# Interface mutations in a minibinder against an Actinomyces UPF0102 protein

The starting design is a 64-residue minibinder with no reliably modelled position on its target, the UPF0102 protein NCTC11923_02279 from Actinomyces. All structures and binding effects here are computed, not measured.

Target sequence: MEACSPRNSGDRAHEKDRDKDAVGRRGEDLAAAYLGDIGWHVLERNWRPGQGLRGELDIVALEARDTGPGTLVIVEVKTRSSLRLGPPSAGIDARKLARLRALAGAWTTTREVRHGGLRIDVISILLRSGAPALLRHHRGVGL

Starting design: MSADVDDDDEVLVRRGGRRRWMLVRELRRYGYRIRRDDDGRLVVFLEPDADPSLDVEVPLRRRR

Backbone model:
């Protein structure tokens, strides 16, 4: 117990990275659970292309439809764990949208999943101390 | 796996600066789903068409 050395800045930065990763994983798990609850099929999580593109698709899901192939939806998950700034914005800037569309194109090239269209959604999640986590689903961002 | 939230439970909801108790099943009609995660914490899920004017707060109150 008392053998712990004072933490250096490297250790502190590494601990913050683990905390940020845990917050992100928590939010992504909640998003995936929600999508399942509303009847969507989660096809992929945390997908990265093999080469050429930077970035990651948080969730690739299929929104079932009564008729025809479902809609392929790229779900970007935004999670915050602080009440200081309120919930994350639903917005995605043009550069991020272009990246997500490029990643989606790469994904569809490597996967042969029938679908009737492509959409980008945002799930914003606020993890609150002393209150329920709040998840909002924003359909069709950047249309 | 998690302890379920019953349809007859009530949650405190803020709307337009006012608070009132609403039944969980009533919230579902507005597009709000309430569950417990694996740690037993409440999570409020808003479906795409949910009315964004409701703000679900703690506490959860069991219907007697």
């Amino acid at each position: 117990m008392e053998a712990c050395s004072p933490r250096n800045s490297g250790d502190r930065a590494h601990e913050k990275d683990r905390d940020k990763d845990a917050v992100g994983r928590r939010g992504e798990d909640l998003a995936a659970a929600y999508l399942g609850d509303i009847g969507w099929h989660v096809l992929e999580r945390n997908w990265r292309p093999g080469q050429g593109l930077r970035g990651e698709l948080d969730i690739v899901a299929l929104e079932a439809r009564d008729t025809g192939p479902g809609t392929l939806v790229i779900v970007e998950v935004k999670t915050r764990s602080s009440l200081r700034l309120g919930p994350p914005s639903a917005g995605i800037d043009a550069r991020k949208l272009a990246r997500l569309r490029a990643l989606a194109g790469a994904w569809t090239t490597t996967r042969e999943v029938r679908h009737g269209g492509l959409r980008i959604d945002v799930i914003s999640i606020l993890l609150r101390s002393g209150a329920p986590a709040l998840l909002r689903h924003h359909r069709g961002v950047g249309l | 796996m998690s302890a379920d939230v019953d349809d007859d439970d009530e949650v405190l909801v803020r709307r337009g600066g006012r608070r009132r108790w609403m039944l969980v099943r009533e919230l579902r009609r507005y597009g709000y789903r309430i569950r417990r995660d694996d740690d037993g914490r409440l999570v409020v899920f808003l479906e795409p068409d949910a009315d964004p004017s409701l703000d679900v707060e703690v506490p959860l109150r069991r219907r007697r």

Each variant is built on, and compared with, the incumbent, the best design so far. Residues belong to the binder unless assigned to the target.

## Variant 1

Glutamate 47 to tryptophan and aspartate 55 to tyrosine, at loop positions with no assignable contacts: predicted binding deteriorates versus the incumbent. The two aromatic rings leave the binder's placement unresolved, so contacts cannot explain the decline.

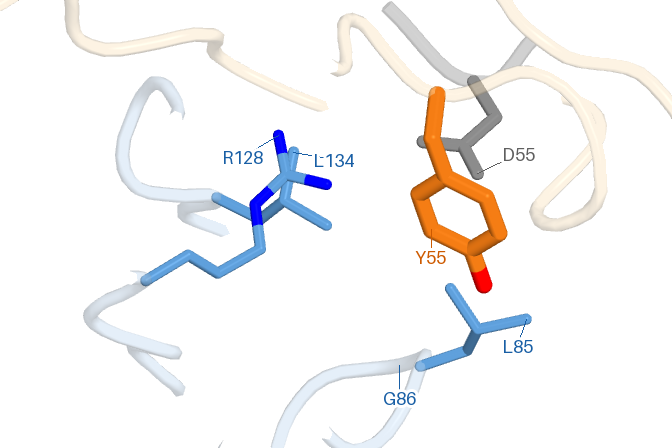
Aspartate 55 to tyrosine, with the old side chain gray, the new one orange, and target Leu85, Gly86, Arg128 and Leu134 blue. Throughout, dashed lines are the polar contacts of just the one model drawn; the text counts only contacts that most of the models share.

## Variant 2

Arginine 41, in strand 4 and without a known partner, changes to tyrosine. With this mutation in place, the binder is expected to bind worse. It still has no dependable pose to interpret.

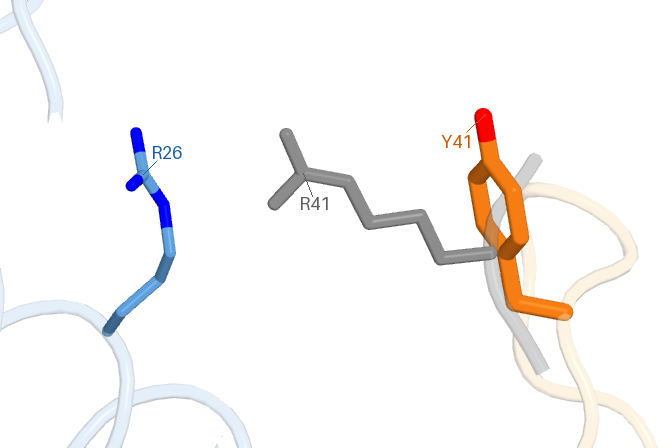
Arginine 41 to tyrosine, with target Arg26.

## Variant 3

If arginine 41 were mutated to aspartate and loop proline 48 to tyrosine, neither having defined contacts, predicted binding would probably be compromised. Docking remains uncertain, and the charge reversal cannot be separated from the loss of proline.

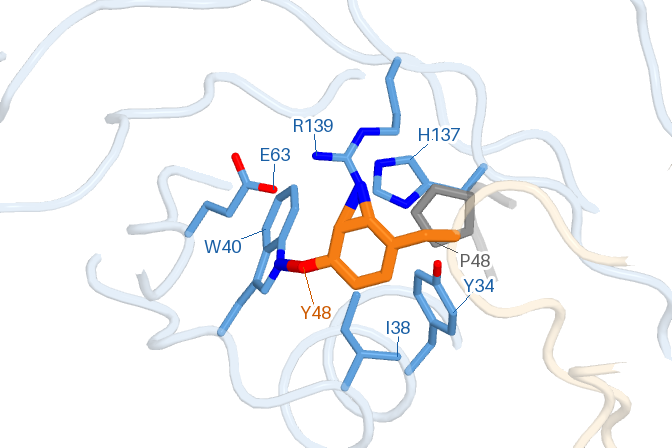
Proline 48 to tyrosine, with target residues including Tyr34, Ile38, Trp40 and His137.

## Variant 4

Arginine 41 to tyrosine and proline 48 to histidine, again without established partners: modelled binding weakens relative to the incumbent. No trustworthy interface emerges to suggest why.

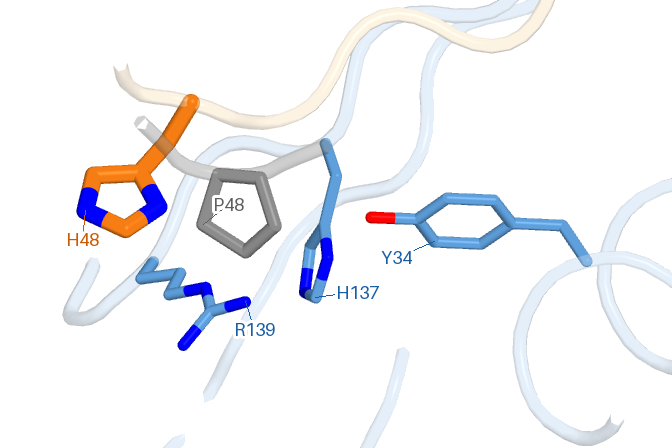
Proline 48 to histidine, with target Tyr34, His137 and Arg139.

## Variant 5

Phenylalanine 45, a strand 4 residue with undetermined contacts, changes to tryptophan. The binder is then predicted to bind better, and this variant becomes the incumbent. A defined pose appears, with Trp45 against target Tyr34 and Leu135. The ring may anchor the binder on this hydrophobic patch, where a target helix meets a strand.

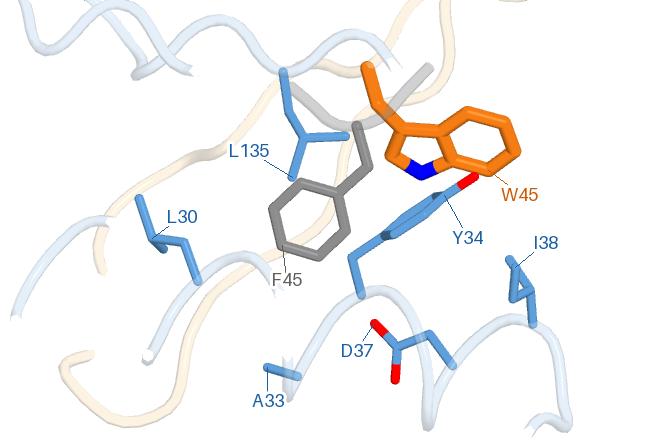
Phenylalanine 45 to tryptophan, with target residues including Leu30, Tyr34, Ile38 and Leu135.

## Variant 6

Leu46, in strand 4, rests against target Leu134 and Arg136 and hydrogen-bonds, backbone to backbone, with target Leu135. If leucine 46 were mutated to tyrosine, predicted binding would probably suffer. The pose becomes uncertain again, perhaps because the longer, more polar side chain fits poorly beside the paired strands.

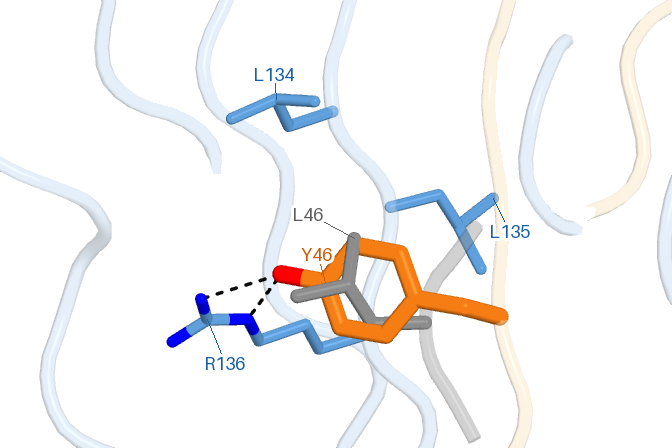
Leucine 46 to tyrosine, with target Leu134, Leu135 and Arg136.

## Variant 7

Trp45 contacts target Tyr34 and Leu135, while loop residue Val58 contacts target Ala131 and Pro132. Tryptophan 45 to valine and valine 58 to proline: computed binding improves greatly, and both mutations are carried forward. Each new residue keeps the same partners. Valine favors strand geometry and proline may stiffen the loop, but neither can be credited alone.

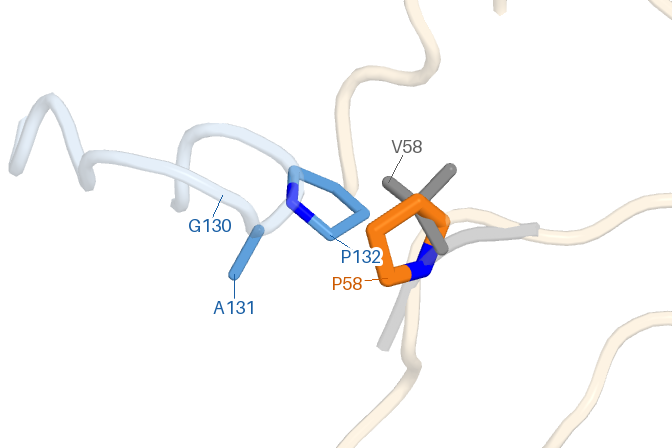
Valine 58 to proline, with target Gly130, Ala131 and Pro132.

## Variant 8

Val44, in strand 4, touches target Pro132 and Leu134 and pairs its backbone with target Ala133 and Leu135. Pro58 lies against target Ala131 and Pro132. With valine 44 to leucine and proline 58 to valine in place, the binder is expected to bind far worse. Leu44 retains its contacts, whereas Val58 holds none consistently, suggesting that proline helps seat the loop.

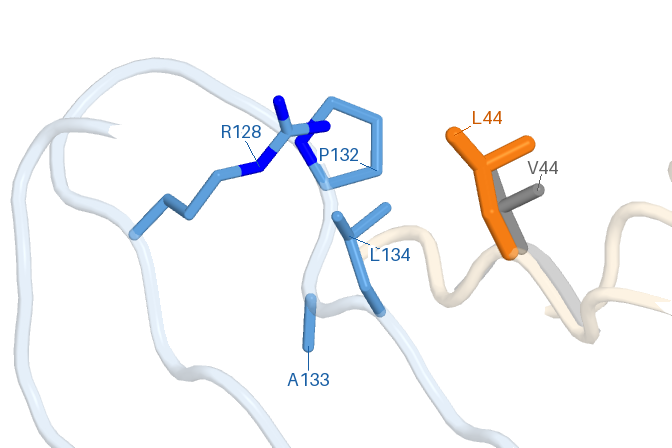
Valine 44 to leucine, with target Arg128, Pro132, Ala133 and Leu134.

## Variant 9

Ile34, in strand 3, has no persistent target contact. If isoleucine 34 were shortened to valine, predicted binding would probably be severely compromised. Val34 also lacks a target partner, so contacts do not explain the loss. The missing methyl group might support the binder's own fold.

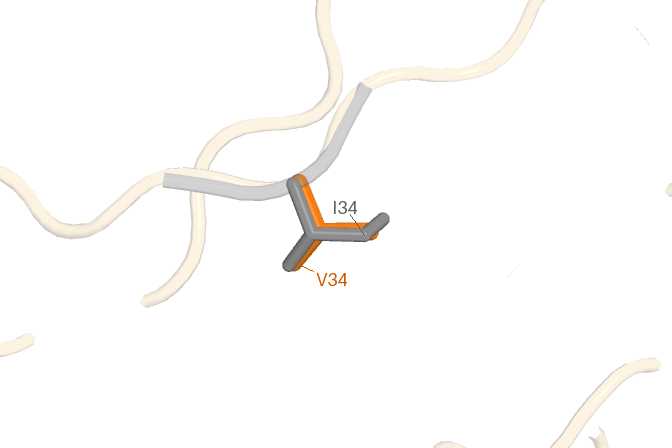
Isoleucine 34 to valine, with no target residue near enough to draw.

## Variant 10

Leu42, in strand 4, touches target Pro132, and Val44 runs alongside target residues 132 to 135. Leucine 42 to phenylalanine and valine 44 to leucine: modelled binding deteriorates sharply. Both positions keep their partners, and Val43 gains contact with target Leu135. The contacts offer no clear cause, although extra bulk near target Pro132 may fit poorly.

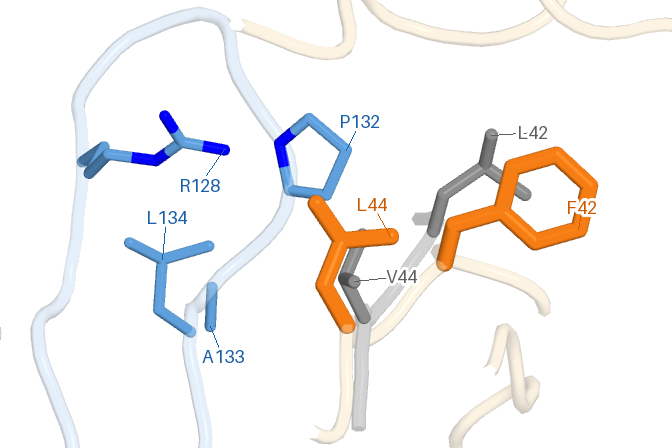
Leucine 42 to phenylalanine and valine 44 to leucine, with target Arg128, Pro132, Ala133 and Leu134.

## Variant 11

Leu42 meets target Pro132, and the backbone of loop residue Val56 hydrogen-bonds to target Arg128. With leucine 42 to arginine and valine 56 to alanine, the binder is predicted to bind much worse. It loses its defined pose. Placing a charge at a nonpolar contact is one possible cause, but alanine may also contribute.

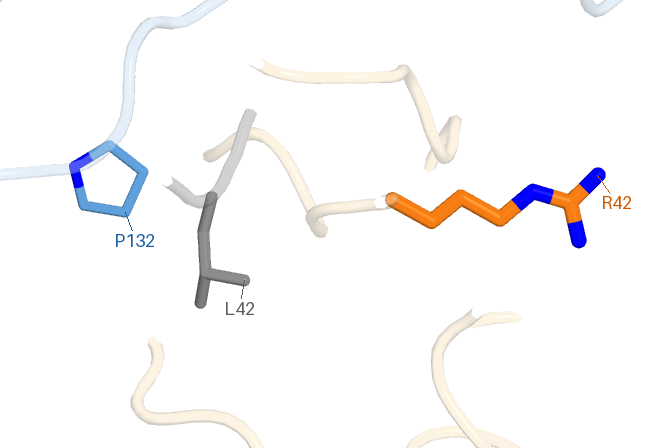
Leucine 42 to arginine, overlaid on the earlier design's pose, with target Pro132.

## Variant 12

Loop residue Asp39 has no lasting target contact, and Val43 in strand 4 only grazes target Leu30, Pro132 and Ala133. If aspartate 39 were mutated to glutamine and valine 43 to asparagine, computed binding would probably fall steeply. The binder can no longer be placed reliably. Asparagine, polar and less suited to strands, may unsettle strand 4, though its effect is not isolated.

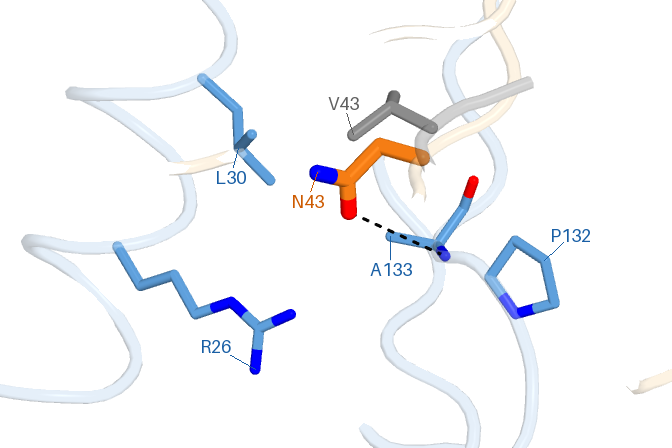
Valine 43 to asparagine, with target Arg26, Leu30, Pro132 and Ala133.

## Variant 13

Aspartate 37 to tyrosine, at a strand 3 position that forms a salt bridge with target Arg26: predicted binding deteriorates greatly. Tyr37 instead lies against target Ala33 and Tyr34, while Val43 gains target Leu30 and Val45 loses target Leu135. The new packing apparently cannot compensate for the lost charge pair and the disturbance at Val45.

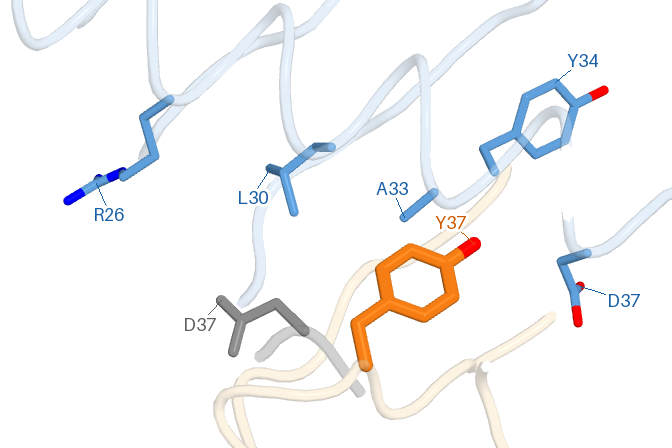
Binder aspartate 37 to tyrosine, with target Arg26, Leu30, Ala33, Tyr34 and Asp37.

## Variant 14

Arg35, in strand 3, forms a salt bridge with target Asp37, and Leu42 touches target Pro132. With arginine 35 to alanine and leucine 42 to phenylalanine in place, far worse binding is expected. Ala35 has no stable partner, Phe42 keeps its contact, and Met1 gains a backbone hydrogen bond with target Ala33. Phe42, shared with variant 10, is suspect, but the vacated contact at 35 may also matter.

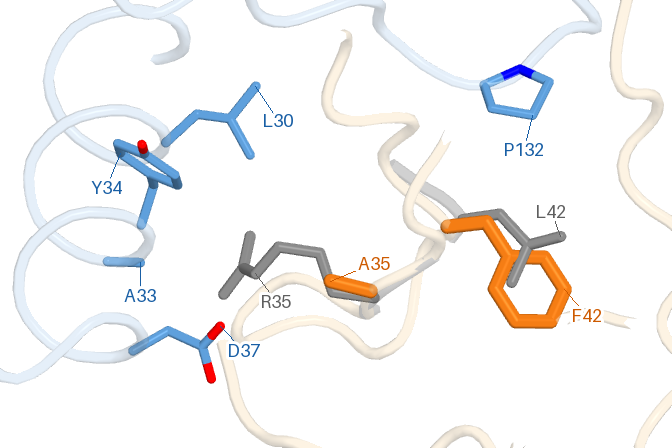
Arginine 35 to alanine and leucine 42 to phenylalanine, with target residues including Tyr34, Asp37 and Pro132.

## Variant 15

In strand 3, Tyr32 has no regular target partner, while Arg35 pairs with target Asp37. If tyrosine 32 and arginine 35 were both mutated to isoleucine, predicted binding would probably improve. This variant becomes the incumbent.

Ile32 makes no sustained contact, but Ile35 settles against target Tyr34 and Asp37. Arg33 takes over the salt bridge, and Val43 reaches target Leu135. Added nonpolar packing on the target helix may explain the gain, although the two mutations are not separated.

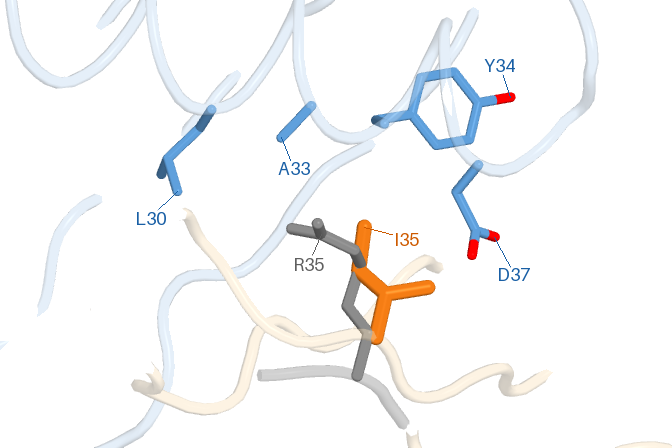
Arginine 35 to isoleucine, with target Leu30, Ala33, Tyr34 and Asp37.

## Variant 16

Val45 sits on target Tyr34 and Leu135, and loop residue Glu57 just brushes target Pro132. Valine 45 to tyrosine and glutamate 57 to leucine: computed binding drops far below the incumbent's. Both keep their partners, but Val43 loses target Leu135. Since tryptophan is accommodated at 45 in variant 5, bulk alone seems an incomplete explanation. The hydroxyl or the lost charge at 57 may contribute.

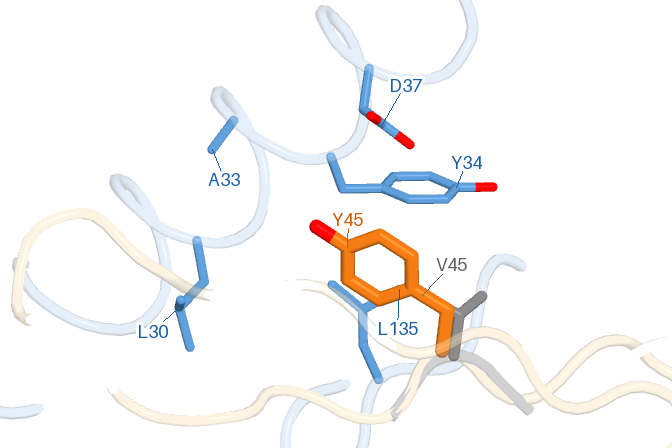
Valine 45 to tyrosine, with target Leu30, Ala33, Tyr34, Asp37 and Leu135.

## Variant 17

Pro58 rests on target Ala131 and Pro132. With proline 58 changed to phenylalanine, the binder is predicted to bind much worse. Phe58 merely skims target Gly130 and Pro132, suggesting that proline's compact, rigid ring suits this target loop better than a larger hydrophobic surface does.

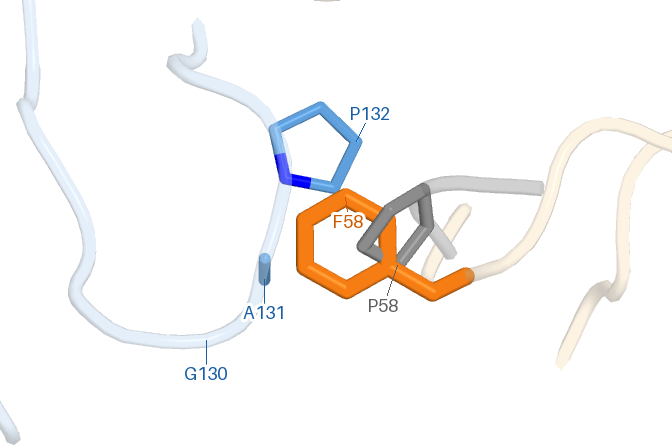
Proline 58 to phenylalanine, with target Gly130, Ala131 and Pro132.

## Variant 18

Arg33, in strand 3, forms the salt bridge with target Asp37. If arginine 33 were mutated to histidine, predicted binding would probably be about the same, so the incumbent stays. His33 holds no consistent target contact, implying that this charge pair contributes little.

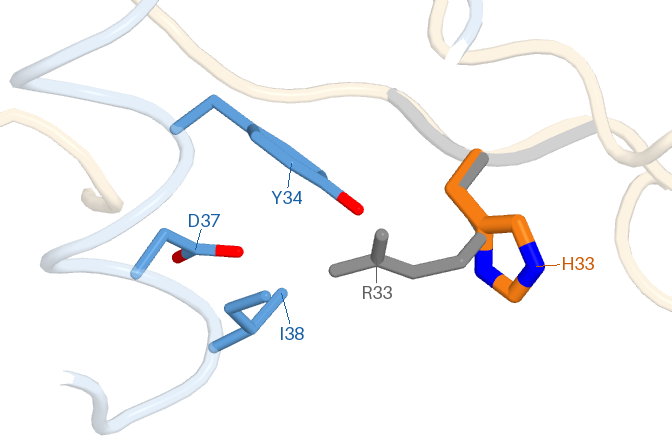
Arginine 33 to histidine, with target Tyr34, Asp37 and Ile38.

## Variant 19

Valine 44 to leucine, at the position touching target Pro132 and Leu134: modelled binding holds roughly steady, and the incumbent is retained. Leu44 preserves that packing and both backbone partners, although Val43 loses target Leu135. This tolerance points toward Val58 and Phe42 as the liabilities in variants 8 and 10, with the caveat that those have a different background.

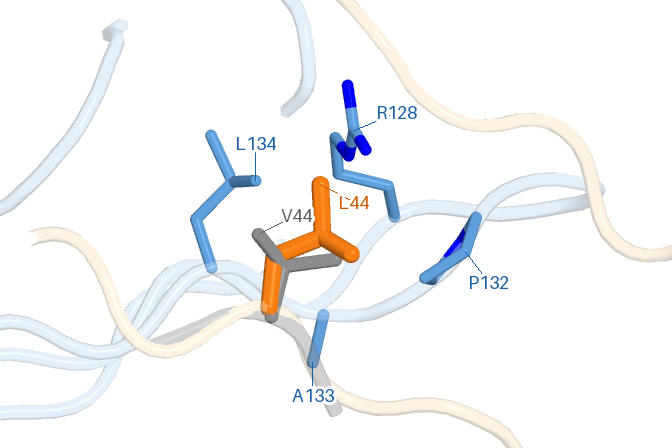
Valine 44 to leucine, with target Arg128, Pro132, Ala133 and Leu134.

## The resulting design

Variant 15 is the best overall and is predicted to bind far better than the start, with a well-defined interface. Its net mutations are tyrosine 32 to isoleucine, arginine 35 to isoleucine, phenylalanine 45 to valine and valine 58 to proline.

Final design: MSADVDDDDEVLVRRGGRRRWMLVRELRRYGIRIIRDDDGRLVVVLEPDADPSLDVEPPLRRRR

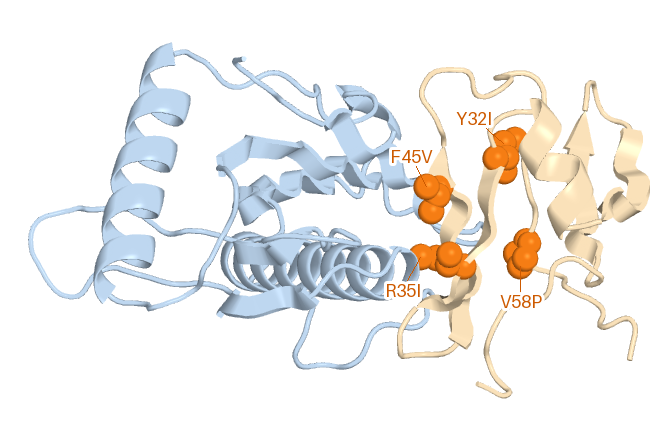
The final complex, with the target pale blue, the binder pale orange, and side chains that differ from the start as orange spheres.

## What this target wants from a binder

The predictions favor a binder strand that pairs with the backbone of target Ala133 and Leu135 through positions 44 and 46. Its preferred side chains are aliphatic: leucine at 42 and 46, valine at 43 and 45, and valine or leucine at 44. Together they cover target Tyr34, Pro132, Leu134, Leu135 and Arg136.

Along the target helix, the models favor isoleucine at 35 against target Tyr34 and aspartate at 37 opposite target Arg26, while the Arg33 salt bridge appears dispensable. At the target loop they favor proline at 58, accompanied by Asp55 paired with target Arg128.

The predictions argue against tyrosine at 37 or 46, phenylalanine at 58, and shortening Ile34, despite its lack of target contact. Evidence from paired mutations also cautions, less firmly, against aromatic or positively charged residues at 42, asparagine at 43 and tyrosine at 45.